Substitutions in an antibody against a bacterial DUF2383 protein

The antibody Fv considered here covers a largely helical surface of a bacterial DUF2383 domain-containing protein. On this surface, a nonpolar patch of leucine and methionine lies beside a pair of aspartates and a cluster of lysine and arginine side chains.

Target sequence: MTNDHTINLLRECSAGAKMAARSIDEVMGKVKDESLAKTLAASRENHEKLGDETRKELEARGSKTAEPALMAKGMSWMKTNMTLAVGADDAAIADLITDGCTMGIKSLSRYVNKNPEAEHKAKSLANSLVGLEEKLAHDLRAYL

Starting antibody: VH: QITLKESGPTLVKPTQTLTLTCTVSGFSLRSYSVHWIRQPPGKALEWLGVILRKGATLYNAAFMSRLTITKDNSKNQVVLTMNNMDPVDTATYYCARFDVGLMVFDYWGQGTLVTVSS VL: DIQMTQSPSSLSASVGDRVTITCKASQDIDEDLAWYQQKPGKAPKLLIYDADDRFTGVPDRFSGSGYGTDFTFTISSLQPEDIATYFCQQADYYLTTFGQGTKLEIK

All structures here are generated by a model, and the effects on binding are predicted from them rather than measured. Numbering is sequential along each chain, and antibody residues are labelled heavy or light.

At the start, heavy R53 forms salt bridges with target D95 and D99, while acidic light-chain residues pair with target K73, K106, R110 and K114. Heavy L58 rests on target L84, light Y93 on target T80 and M103, and light Y94 on target L96. Each design is built from and compared with the template, the best sequence so far.

The first design is heavy R53H + heavy G101R, and predicted affinity falls. Histidine is shorter than arginine and mostly neutral, a poor match for target D95 and D99. Heavy G101, whose backbone hydrogen bonds to target K106, acquires bulk and positive charge near that lysine. Either could be responsible, but the complex is not modelled reliably enough to tell.

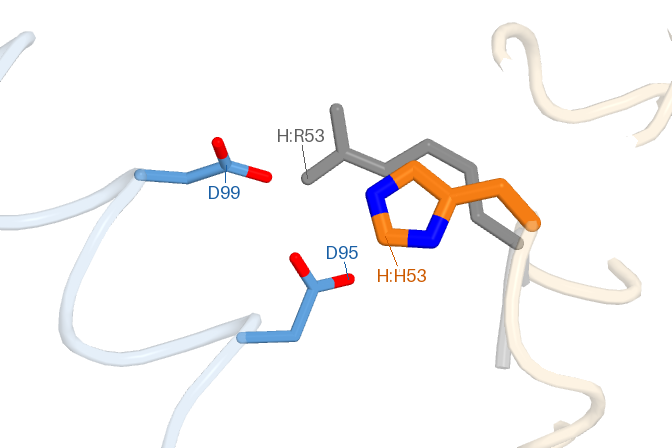
Heavy R53H is laid onto the template's pose, with the old side chain gray, the new one orange, and target D95 and D99 blue. Each close-up shows one of several predicted models, with close polar atoms joined by dashes; a bond that most other predictions lack is treated as absent in the text.

With heavy R53N + light Q27T, computed binding goes down. No dependable pose emerges. Light Q27 has no steady target contact in the template, so the likelier cause is that neutral asparagine cannot replace the arginine's salt bridges.

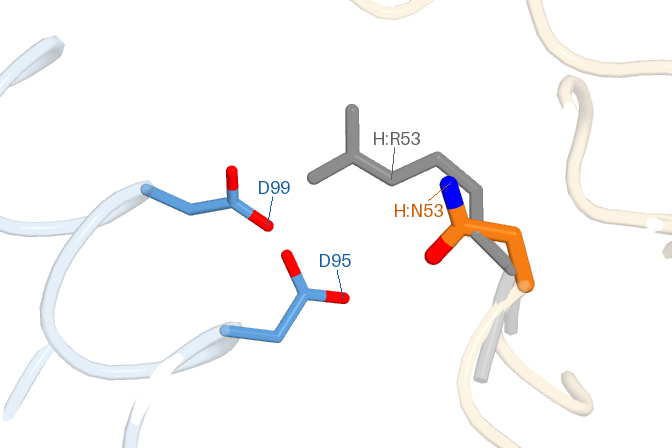
Heavy R53N is shown beside target D95 and D99.

Heavy L58F + light Y93M is expected to enhance affinity. Where the leucine touches target L84, phenylalanine also reaches target N81, A85 and L96. The flexible methionine keeps target M103 and exchanges target T80 for W77 and D99. Fuller coverage of the nonpolar patch plausibly explains the gain, although neither substitution is tested alone. Both enter the template.

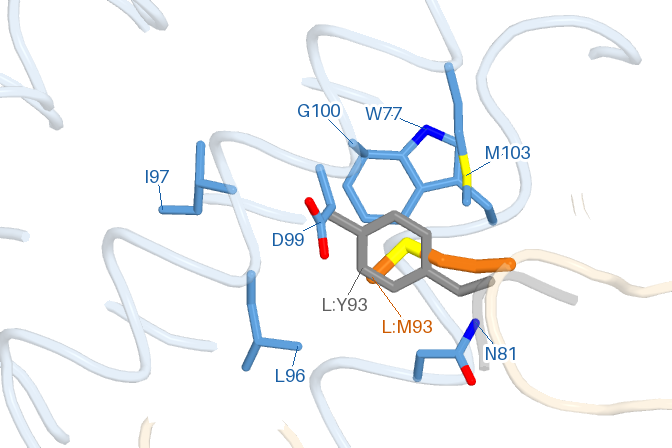
Light Y93M appears among target residues including W77, L96, D99 and M103.

Predicted affinity falls sharply for heavy R53A + heavy G55P. Alanine cannot bridge to the target aspartates. Heavy G55 makes no steady contact, but proline there restricts the backbone and may distort the loop. Both explanations are inferences, as the antibody cannot be placed with confidence.

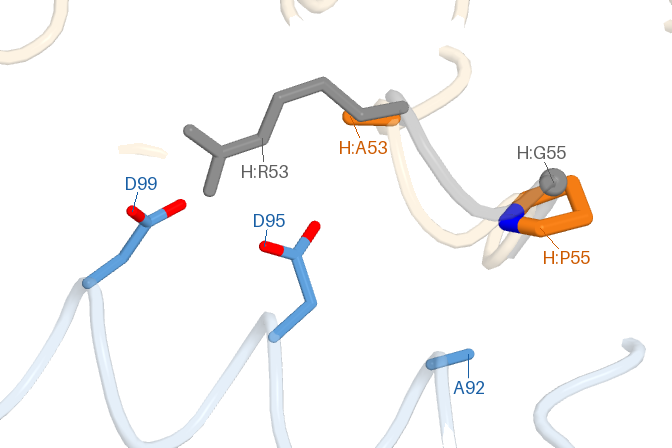
Heavy R53A + heavy G55P is superimposed on the template's pose near target A92, D95 and D99.

The next design combines heavy F58W + light Y94Q, and computed binding goes down steeply. Tryptophan may be too large for the space between target L84 and L96. Glutamine removes a tyrosine that both lies against target L96 and hydrogen bonds to target D99. The new contacts are uncertain.

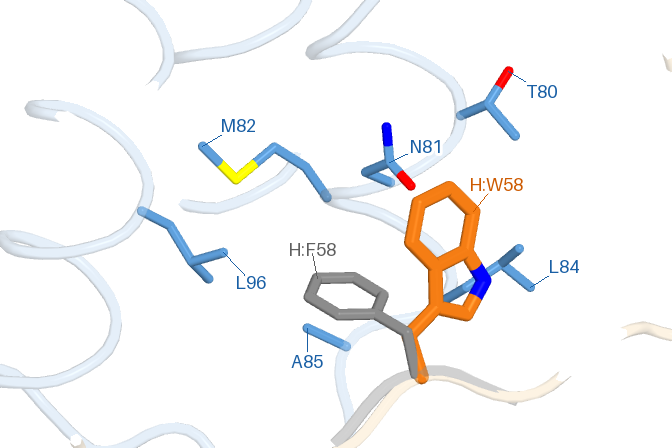
Heavy F58W is overlaid on the template's pose, with target N81, L84, A85 and L96 among its neighbours.

Heavy R53H + light D28Y is expected to reduce affinity greatly. Light D28 has no stable contact to lose in this template, which points again to the missing arginine. Without a trustworthy pose, however, harm from the bulky tyrosine cannot be excluded.

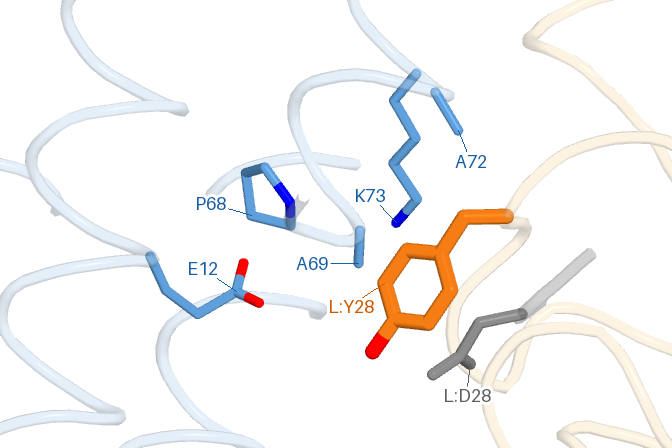
Light D28Y is drawn with target E12, P68, A69, A72 and K73.

For heavy K54R + heavy T57V, predicted affinity rises. Arginine retains the lysine's contacts with target A91, A92, D95 and L144 and adds a backbone hydrogen bond to target D95. The nonpolar valine lies against target V86, and its backbone hydrogen bond moves from target V86 to A85. The antibody also shifts, bringing heavy W47 and F58 onto target M82, so the benefit may be spread across the interface. Both substitutions are carried forward.

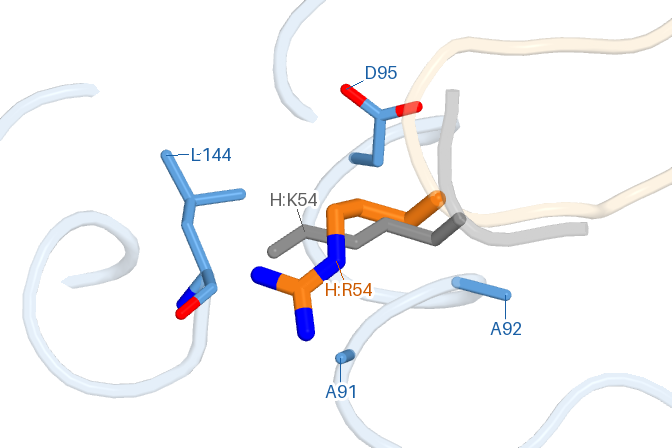
Heavy K54R is shown with target A91, A92, D95 and L144.

Computed binding goes far down with heavy V100P + light Y94R. In the template, heavy V100 touches target D99 and M103, and light Y94 covers target M82, L96 and D99. No reliable structure results, but proline may bend the heavy-chain loop, while arginine would put a charge against partly nonpolar surface.

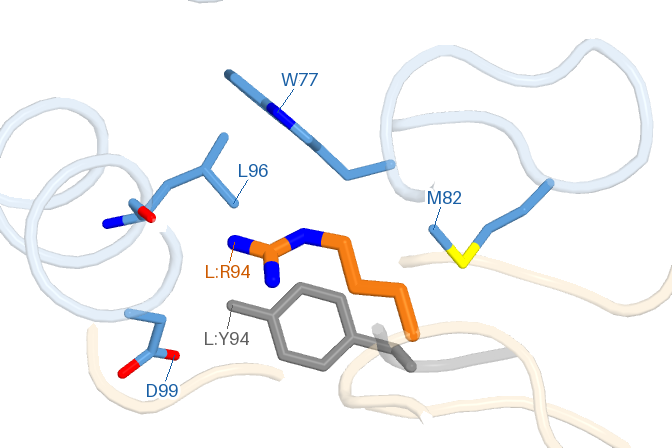
Light Y94R is laid onto the template's pose beside target W77, M82, L96 and D99.

In the design heavy R53K + heavy F58L, predicted affinity falls. Lysine preserves the salt bridges to target D95 and D99. Leucine, however, reaches only target M82, whereas phenylalanine also spans target W77, T83, L84 and L96. The lost ring is therefore the more probable cause.

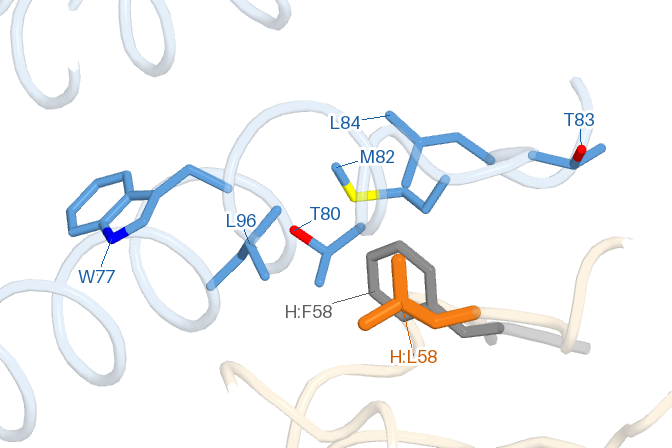
Heavy F58L appears with target W77, T80, M82, T83, L84 and L96.

Heavy V100Y + light Y94D is expected to reduce affinity severely. Tyrosine may crowd the valine's site against target D99 and M103. Aspartate gives up the aromatic packing of light Y94 and could repel target D99. The pose is too uncertain to confirm either effect.

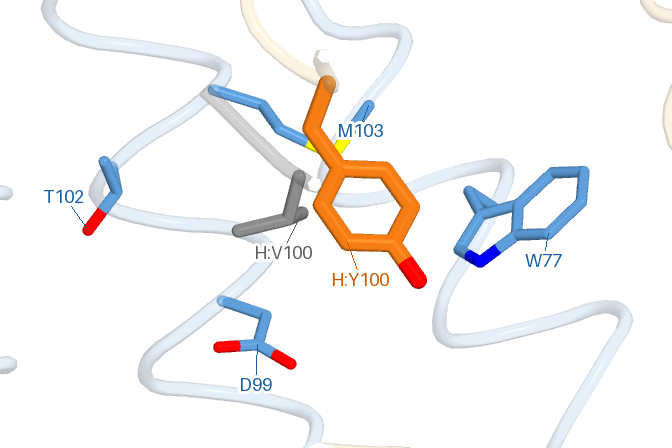
Heavy V100Y is drawn near target W77, D99, T102 and M103.

With heavy F98M + light Q27E, computed binding goes down. Heavy F98 only grazes target M103, and neither new side chain makes a steady contact, so local contacts explain little. The ring may instead support the loops: the antibody shifts, heavy W47 moves from target M82 to L84, and heavy R53 loses its packing and backbone hydrogen bond with target D95.

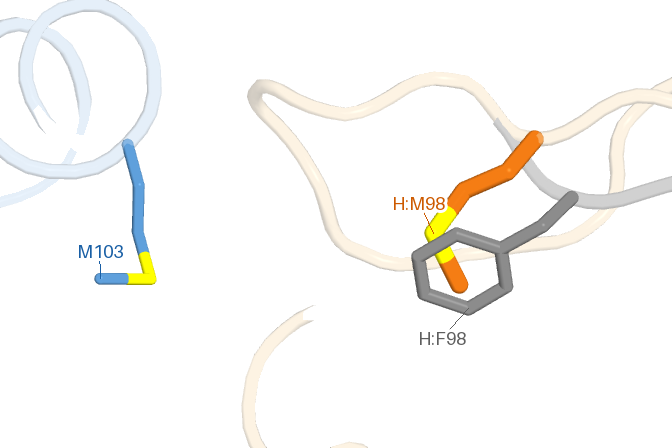
Heavy F98M is shown beside target M103.

Light D53K + light M93F makes computed binding go up. Neither residue at light position 53 engages the target steadily. Phenylalanine keeps the methionine's contacts with target W77 and M103, leaves target D99, and adds target G74, M82, L96 and G100. The flat ring probably supplies the gain by fitting close to the helices where glycines leave room. The template takes both substitutions.

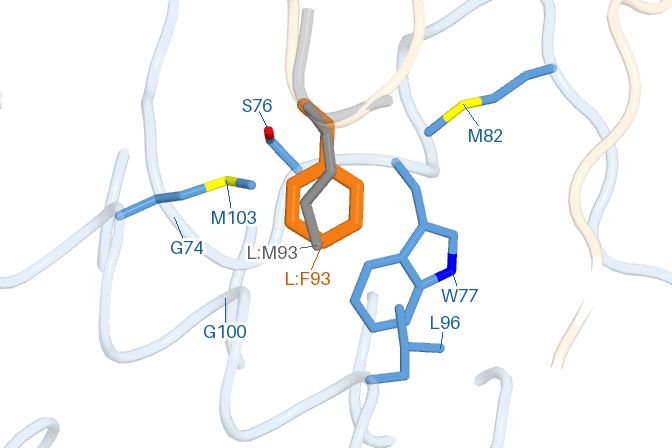
Light M93F sits among target residues including G74, W77, M82, L96, G100 and M103.

Predicted affinity falls a long way with heavy A56M + light A91Y. The heavy-chain alanine just brushes target L84 and A92, and the light-chain alanine target K73. Larger side chains may not fit these gaps, though there is no dependable pose to show a clash.

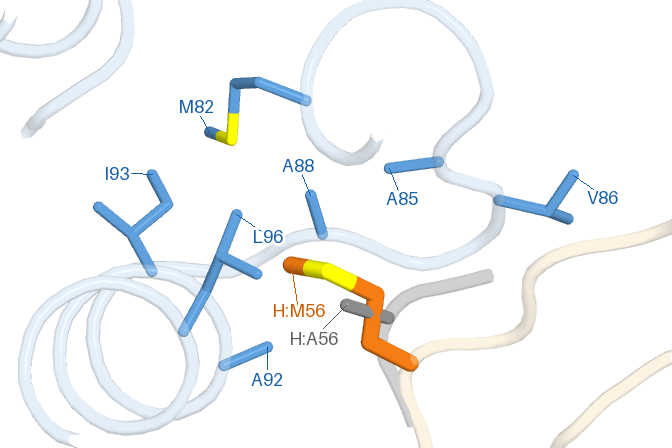
Heavy A56M is drawn with nearby target residues including A85, V86, A88, A92 and L96.

Heavy F58T + light D30G is expected to reduce affinity strongly. Threonine only skims target T80, T83 and L84, in place of the ring's broad packing. Light D30, which in this template touches target L70 and forms salt bridges with target R110 and K114, becomes a glycine that scarcely reaches target A69. The antibody shifts, and heavy W47 and L52 lose their hold on target M82 and L96, respectively. Both substitutions plausibly contribute.

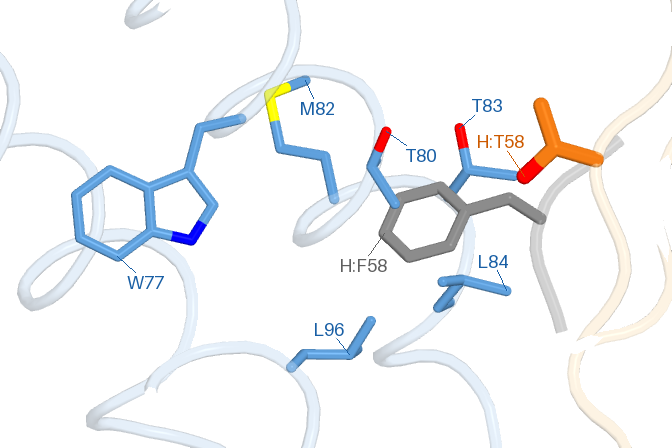
Heavy F58T is shown against target W77, T80, M82, T83, L84 and L96.

The best design of the series carries heavy K54R + heavy T57V + heavy L58F + light D53K + light Y93F. Its interface is modelled with confidence, and its predicted affinity is far above that of the starting antibody.

Final antibody: VH: QITLKESGPTLVKPTQTLTLTCTVSGFSLRSYSVHWIRQPPGKALEWLGVILRRGAVFYNAAFMSRLTITKDNSKNQVVLTMNNMDPVDTATYYCARFDVGLMVFDYWGQGTLVTVSS VL: DIQMTQSPSSLSASVGDRVTITCKASQDIDEDLAWYQQKPGKAPKLLIYDADKRFTGVPDRFSGSGYGTDFTFTISSLQPEDIATYFCQQADFYLTTFGQGTKLEIK

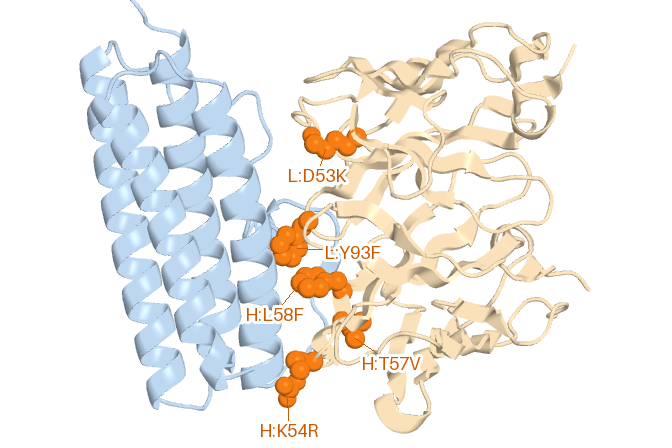
The final complex shows the target in pale blue, the antibody in pale orange, and side chains that differ from the start as orange spheres.

Because the substitutions come in pairs, the preferences of single positions are inferred. The predictions favor phenylalanine at heavy 58 and light 93, covering the nonpolar patch around target W77, M82, L84, L96 and M103. They favor a long, positive side chain at heavy 53 for target D95 and D99, with heavy R54 and V57 nearby, and tyrosine at light 94 to combine packing with a hydrogen bond to target D99. Acidic residues at light 30, 31, 32 and 50 complement the target's basic cluster.

The predictions disfavor removing the charge at heavy 53, replacing the rings at heavy 58, heavy 98 or light 94, and introducing proline at heavy 55 or 100. They also favor keeping heavy 56, 100 and 101 and light 91 small, since the target appears to leave little room for bulk there.